# Mutations at the interface of a minibinder with dCTP deaminase

The surface of dCTP deaminase covered by the binder was largely nonpolar, formed by strands rich in valine and isoleucine and by neighbouring loops bearing prolines and threonines. A 93-residue minibinder lay against it through three strands of its own.

Target sequence: MSIKSDRWIEKMALEHGMISPFQAGQVRENQNGRIISYGVSSYGYDVRCSNEFKIFTNINSAIVDPKAFDENSFVDVQSDVCIIPPNSFALARTVEYFRIPRNILTICLGKSTYARCGIIVNVTPLEPEWEGHVTLEFSNTTTLPAKIYAYEGVAQMLFLEANEVCAVSYRDRNGKYQGQTGVTLPRT

Starting binder sequence: SRRRREREERIERRLEKLAEEALRENGLEYLSALVAVYIKTEKDGSEKVAVFVFFIDKKLGEPVDVMPIELDDGWTVEEIEEKVREYVEELRR

In the starting design, binder Tyr38 and Phe52 lay mainly over the target's strands, while binder Leu34, Phe54 and Pro63 met its loop prolines. All structures and binding changes were computed rather than measured, with each outcome reflecting a model's assessment of the predicted interface. Every mutation was made in the binder, and each variant was built on and compared with the current lead, the best design up to that point.

## 1. Tyr38→Arg and Phe54→Leu

The Tyr38→Arg, Phe54→Leu variant was predicted to lose much of its affinity. Tyr38 had contacted target Ile55, Val77 and Ser79 and hydrogen-bonded to the Ile83 backbone, while Phe54 had covered target Ile83, Pro85, Pro86 and Pro145. The variant could not be placed reliably, so the loss of aromatic packing was only a plausible cause. The starting design remained the lead.

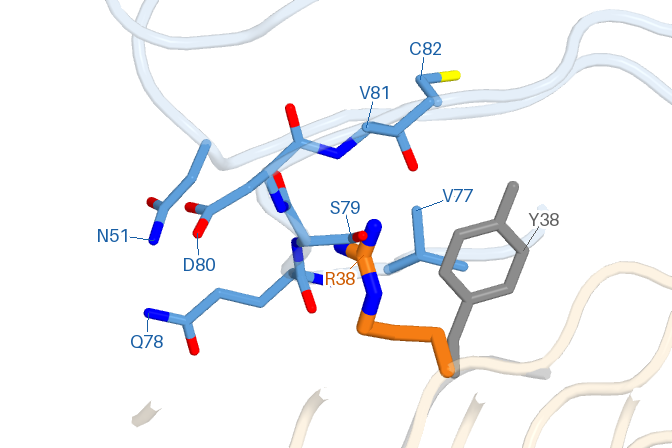
Tyr38→Arg laid onto the earlier design's pose, with the old side chain gray, the new one orange and target residues, including Val77, Ser79 and Val81, blue. Only one of the repeated predictions is pictured each time, with dashes for its possible hydrogen bonds; the discussion ignores those that don't recur across predictions.

## 2. Val66→Trp and Pro68→Val

Val66→Trp and Pro68→Val, in the binder's third strand, strongly favored predicted binding. Val66 had reached only target Pro85, whereas Trp66 spanned Pro85 and Thr57. Val68 kept the proline's contact with target Ile59 but not with Thr57. The broad indole may have filled the space between two target loops, and valine generally suits a strand better than proline, but the two effects were not separated. Both mutations were carried forward.

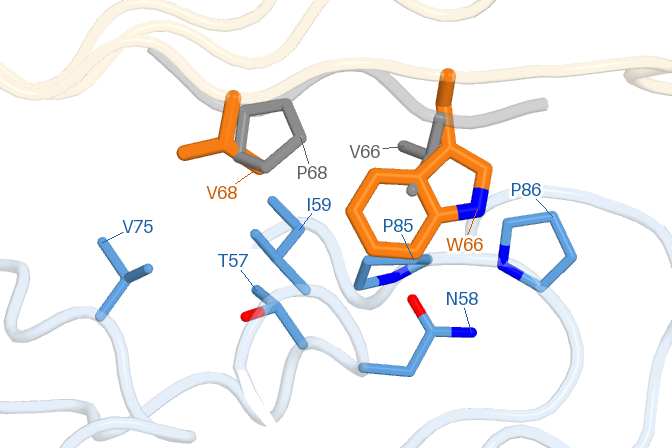
Val66→Trp and Pro68→Val with target Thr57, Ile59 and Pro85.

## 3. Tyr38→Ser and Trp66→Tyr

Tyr38→Ser with Trp66→Tyr appeared detrimental to modelled binding, and neither was kept. Ser38 retained target Val77 and hydrogen-bonded to the Gln78 backbone, but gave up Ile55, Ser79 and the bond to Ile83. Tyr66 stayed on target Pro85 and exchanged Thr57 packing for a hydrogen bond to Asn58. The new polar contacts seemingly did not repay the lost packing.

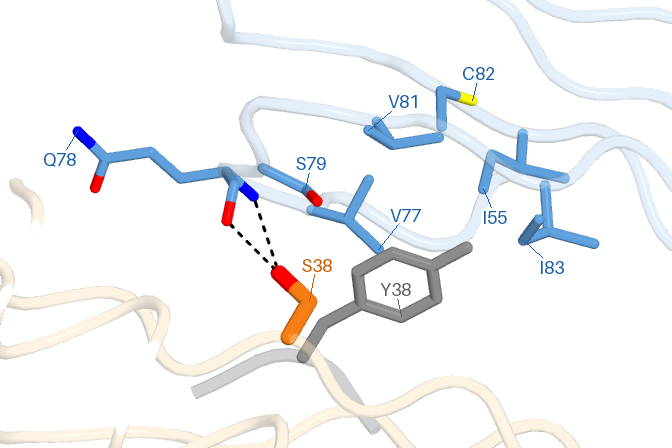
Tyr38→Ser with target Ile55, Val77, Gln78 and Ile83.

## 4. Gly61→Asn and Glu79→Arg

The binder bearing Gly61→Asn and Glu79→Arg was predicted to engage the target about as tightly as the current lead, which was retained. Position 61 only grazed target Leu144 with either residue. Binder position 79, in the second helix, made no lasting contact, which probably explained why a charge reversal was tolerated there.

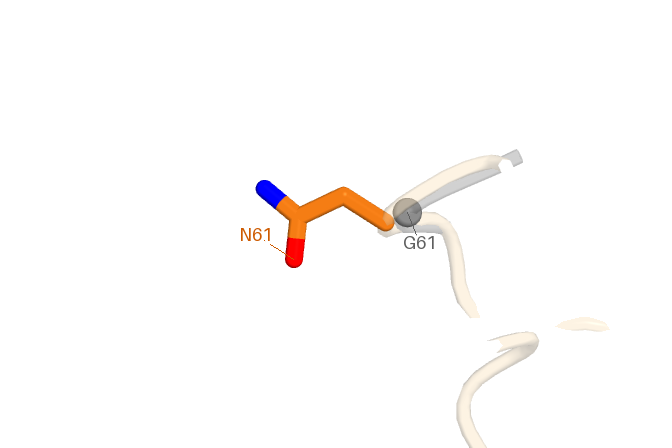
Gly61→Asn, with no target residue near enough to be drawn.

## 5. Phe54→Tyr and Glu70→Phe

The Phe54→Tyr, Glu70→Phe variant showed a large loss of computed affinity and was set aside. Tyr54 met the same target residues as phenylalanine, whereas Phe70 lost the glutamate's contact with target Val75. Burying a hydroxyl among nonpolar side chains may have been costly, but the contacts alone did not explain so large a drop.

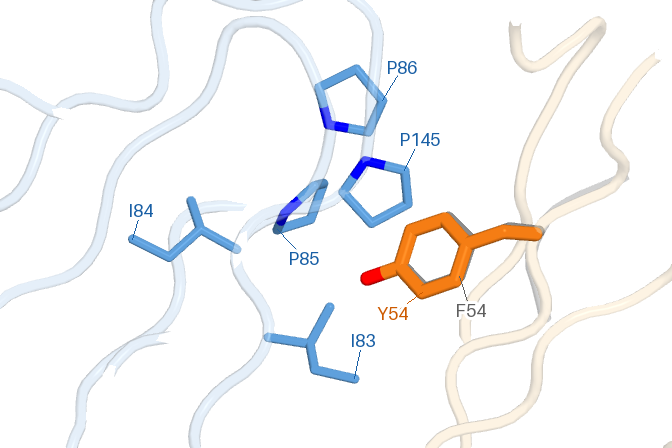
Phe54→Tyr with target Ile83, Pro85, Pro86 and Pro145.

## 6. Arg4→Lys and Phe54→Ile

Arg4→Lys and Phe54→Ile together strongly disfavored predicted binding, leaving the lead unchanged. Ile54 held only target Pro145, losing Ile83, Pro85 and Pro86. In the first helix, Lys4 hydrogen-bonded to the backbone of target Gln78, a residue the arginine had merely brushed. The likelier source of harm was the shorter, branched isoleucine, which did not span the prolines as the flat ring had.

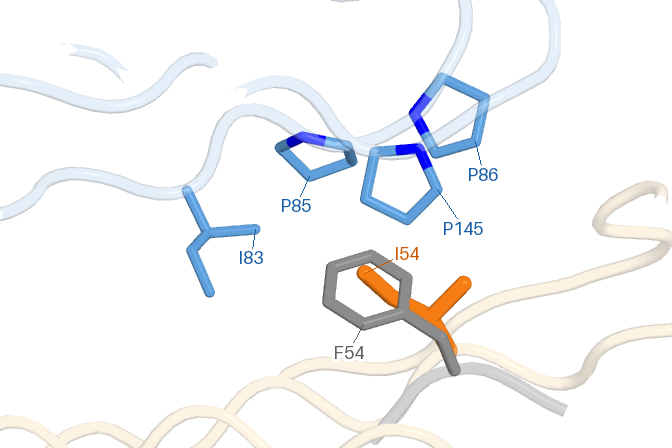
Phe54→Ile with target Ile83, Pro85, Pro86 and Pro145.

## 7. Ala50→Leu and Glu62→Gln

Ala50→Leu with Glu62→Gln appeared highly detrimental to modelled binding and was not adopted. Ala50 had sat just within reach of target Val75 and Val77, and Glu62 had hydrogen-bonded to target Thr143. Leucine may have crowded the interface, or the neutral amide may have weakened that bond, but no dependable complex was obtained to show either effect.

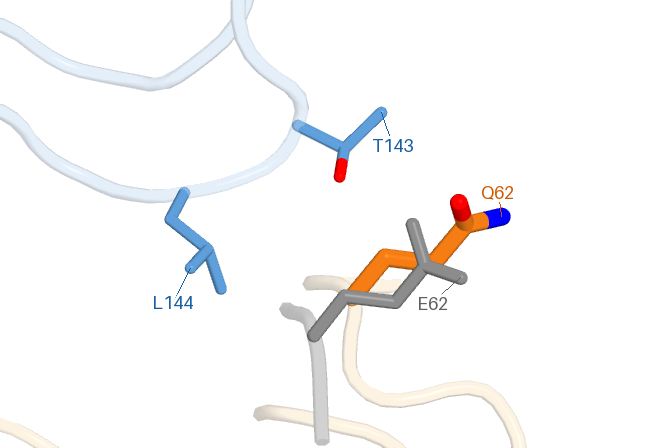
Glu62→Gln with target Thr143 and Leu144.

## 8. Ala36→Gly and Ile39→Leu

With Ala36→Gly and Ile39→Leu in its first strand, the binder was predicted to engage the target less tightly than the current lead. Glycine removed a faint contact with target Ile83, while position 39 remained at the fringe of target Gln78. These small differences explained little, although glycine's flexibility could have loosened the strand. Neither mutation was kept.

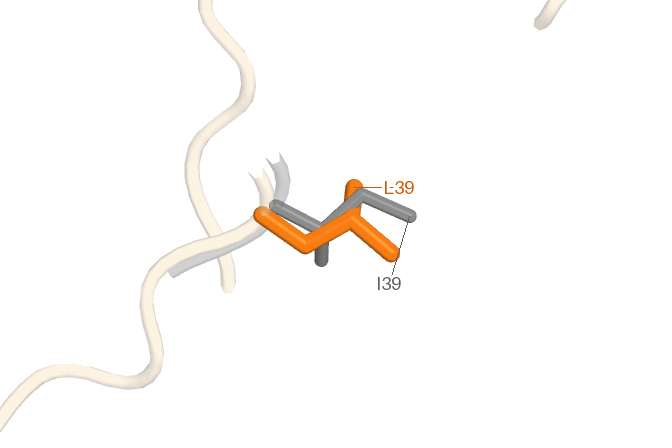
Ile39→Leu, with no target residue close enough to appear.

## 9. Tyr38→Met and Lys40→Gln

The Tyr38→Met, Lys40→Gln variant was predicted to lose considerable affinity and was discarded. Met38 preserved the packing against target Ile55, Val77 and Ser79 but had no hydroxyl to offer the Ile83 backbone. Gln40, replacing a peripheral lysine, settled against target Val77 and Gln78 and bonded to the latter's backbone. The decline despite these additions suggested that tyrosine's ring or hydrogen bond mattered beyond simple nonpolar coverage.

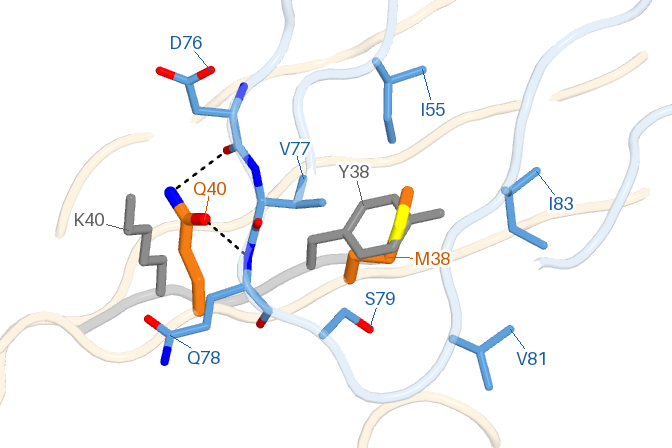
Tyr38→Met and Lys40→Gln with target Ile55, Val77, Gln78 and Ile83.

## 10. Arg5→Met and Pro63→Asn

Arg5→Met and Pro63→Asn favored binding in the prediction. Asn63 kept target Pro86 and Pro145, released Leu144 and formed a backbone-to-backbone hydrogen bond with Thr143. Proline lacks an amide hydrogen, so its removal plausibly allowed this pairing. Met5 may also have contributed, resting against target Asp80 whereas arginine had only skimmed Ser79. This variant became the current lead.

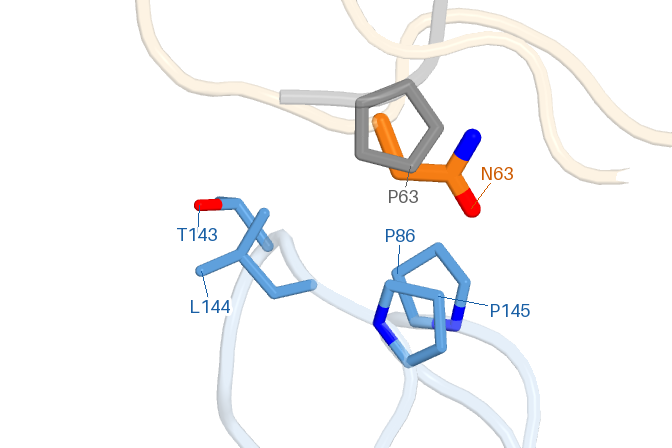
Pro63→Asn with target Pro86, Thr143, Leu144 and Pro145.

## 11. Leu34→Ala and Phe52→Trp

Leu34→Ala with Phe52→Trp appeared severely detrimental to computed binding, so the lead stood. Ala34 no longer reached target Pro145, and binder Glu62 and Asn63 lost packing on the same loop. Trp52 kept target Ile55, Thr57, Val75 and Pro85 and added Val77. Either the shortened side chain left the loop unsupported or, perhaps, the larger ring shifted the binder away from it.

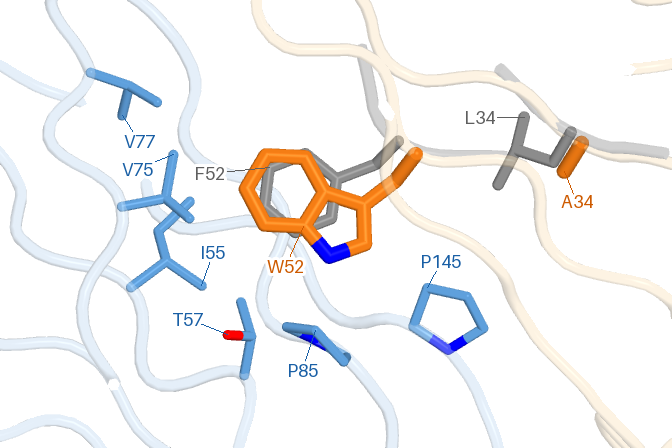
Phe52→Trp and Leu34→Ala with target Ile55, Val75, Val77 and Pro145.

## 12. Gly61→Arg and Asn63→Ala

The binder bearing Gly61→Arg and Asn63→Ala was predicted to engage the target more tightly than the current lead, and replaced it. Ala63 preserved the packing on target Pro86 and Pro145 and the backbone bond with Thr143, so these did not require asparagine. Position 61 remained marginal, while binder Phe54 regained target Pro86. The small methyl group may have allowed a closer fit, although neither mutation was tested alone.

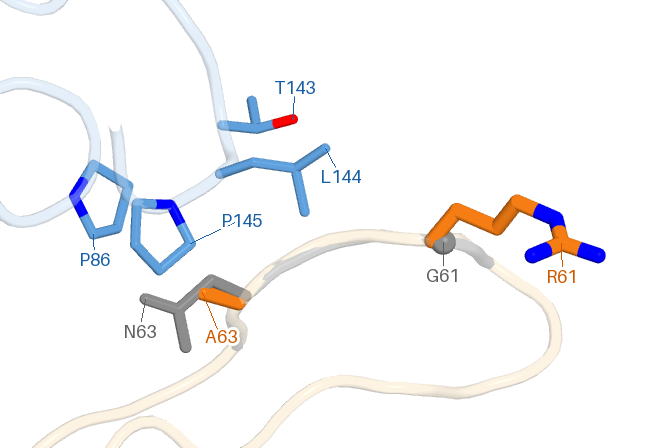
Asn63→Ala and Gly61→Arg with target Pro86, Thr143, Leu144 and Pro145.

## 13. Trp66→Leu and Glu70→Lys

The Trp66→Leu, Glu70→Lys variant lost predicted affinity and was not carried forward. Leu66 touched target Pro85 but not Thr57 or Pro86, and binder Phe52 lost its own contact with that Pro85. Lys70 lay against target Val75 as glutamate had. Reduced coverage at position 66 offered the simplest explanation, though the charge reversal could also have mattered.

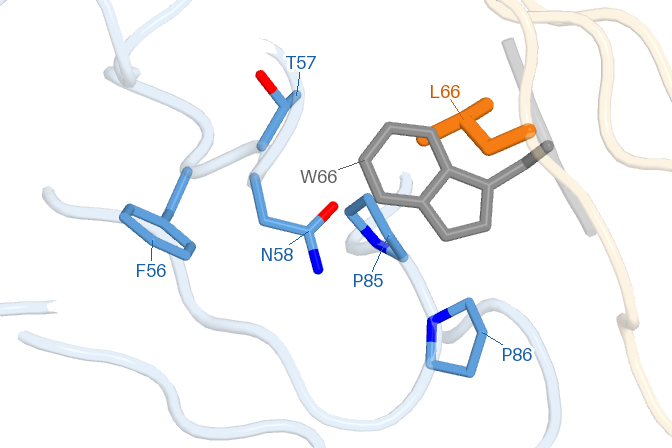
Trp66→Leu with target Thr57, Pro85 and Pro86.

## 14. Phe52→Leu and Phe54→His

Phe52→Leu and Phe54→His, in the binder's second strand, heavily disfavored modelled binding and were dropped. Leu52 lost target Thr57 and Val75, His54 lost target Ile83 and Pro86, and binder Leu34 parted from target Pro145. A smaller side chain and a more polar ring probably left the nonpolar centre of the site poorly covered.

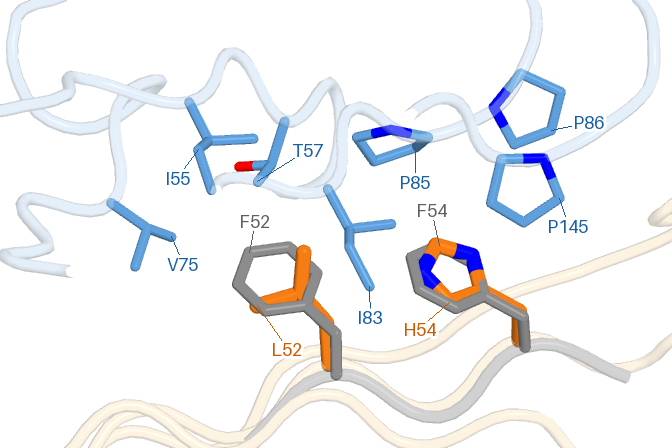
Phe54→His and Phe52→Leu with target Ile55, Val75, Ile83 and Pro85.

## 15. Ser1→Thr and Glu70→Gln

Ser1→Thr with Glu70→Gln appeared inconsequential for predicted binding, and the lead was unchanged. The binder's first residue made no persistent contact in either form, and Gln70 took over the contact with target Val75. A negative charge at position 70 therefore seemed dispensable, consistent with its nonpolar partner.

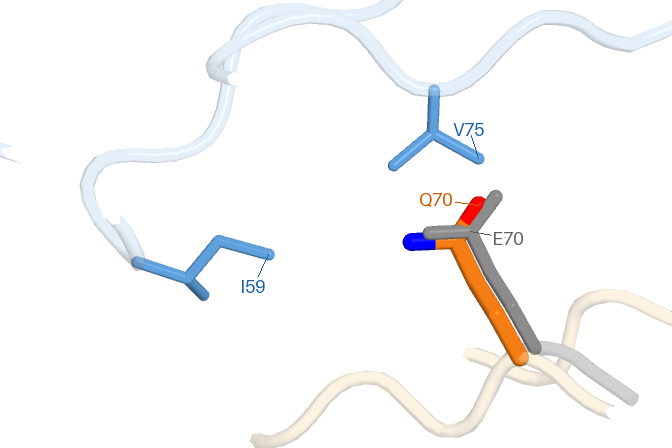
Glu70→Gln with target Ile59 and Val75.

## 16. Arg4→Ala and Tyr38→Arg

The binder bearing Arg4→Ala and Tyr38→Arg was predicted to engage the target far less tightly than the current lead, which was kept. Position 4 had no stable contact before or after, pointing to position 38. Arg38 retained target Val77 and Ser79 and hydrogen-bonded to Ser79 and the Val81 backbone, but lost Ile55 and the bond to Ile83. A flexible, charged side chain was apparently a poor substitute for tyrosine on these hydrophobic strands.

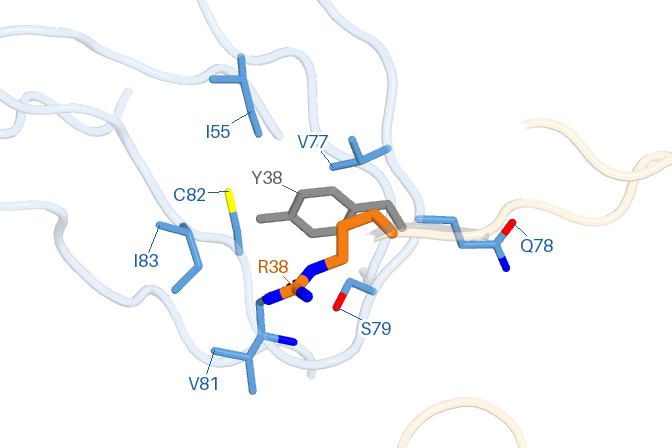
Tyr38→Arg with target Ile55, Ser79, Val81 and Ile83.

## 17. Arg4→Lys and Ala63→Leu

The Arg4→Lys, Ala63→Leu variant suffered a steep fall in computed affinity and was set aside. Lys4 again bonded to the backbone of target Gln78. Leu63 kept target Pro86 but lost Pro145 and the backbone pairing with Thr143, and binder Glu62 and Trp66 also lost packing. Leucine was probably too bulky to let the two backbones meet.

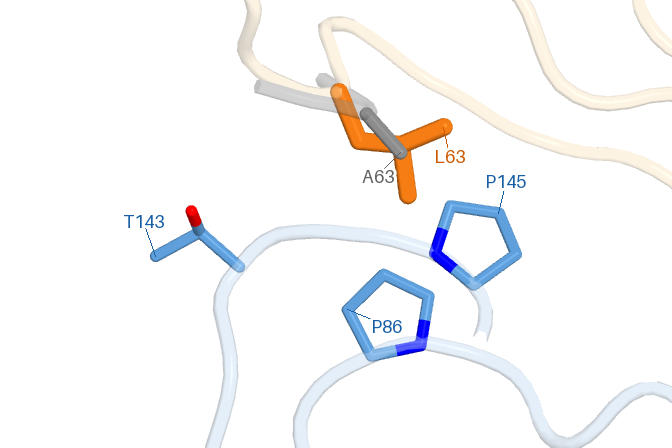
Ala63→Leu with target Pro86, Thr143 and Pro145.

## 18. Tyr38→Trp and Phe54→Leu

Tyr38→Trp and Phe54→Leu strongly disfavored predicted binding and were not retained. They removed the hydroxyl that had bonded to target Ile83 and the ring that had covered the target's prolines. The modelled placement was too uncertain to reveal new contacts. Because variant 1 shared Phe54→Leu, that mutation could have contributed to both losses, leaving the effect of tryptophan unresolved.

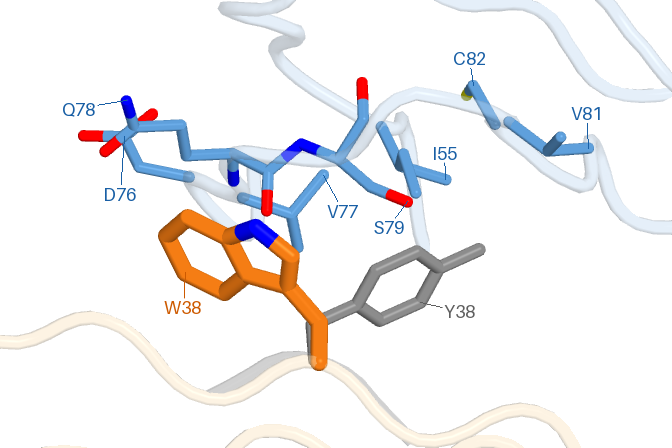
Tyr38→Trp laid onto the earlier design's pose, with target Ile55, Val77 and Ser79.

## The final design and the target's preferences

Variant 12 was the best design overall, with far stronger predicted binding than the start. It carried Arg5→Met, Gly61→Arg, Pro63→Ala, Val66→Trp and Pro68→Val, and its interface was modelled with confidence.

Final binder sequence: SRRRMEREERIERRLEKLAEEALRENGLEYLSALVAVYIKTEKDGSEKVAVFVFFIDKKLREAVDWMVIELDDGWTVEEIEEKVREYVEELRR

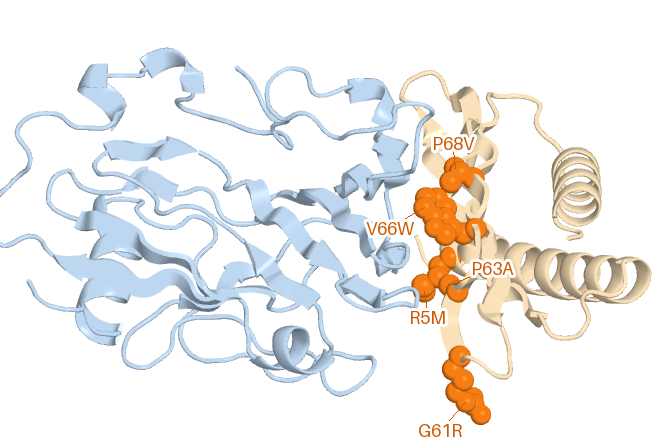
The whole final complex, with the target pale blue, the binder pale orange and side chains that differ from the start as orange spheres.

The predictions favored an aromatic binder face. Tyr38 covered target Ile55 and Val77 while bonding to the Ile83 backbone, Phe52 lay over target Ile55, Thr57, Val75 and Pro85, and Phe54 joined target Ile83 to the loop prolines. Around this core, they favored a broad tryptophan at binder position 66, leucine at 34 to reach target Pro145, and a small residue at 63 able to pair its backbone with target Thr143. Valine at binder position 68 accompanied the largest gain, while position 61 accepted varied residues and position 70 accepted glutamate or glutamine.

Because mutations came in pairs, these individual preferences remained inferences. On that basis, the predictions argued against bulk at binder position 63, smaller side chains at 34 or 66, and trading nonpolar packing for peripheral hydrogen bonds. Above all, they favored preserving binder Tyr38, Phe52 and Phe54, since every variant that replaced one of them fared worse, even when the substitute was another aromatic residue.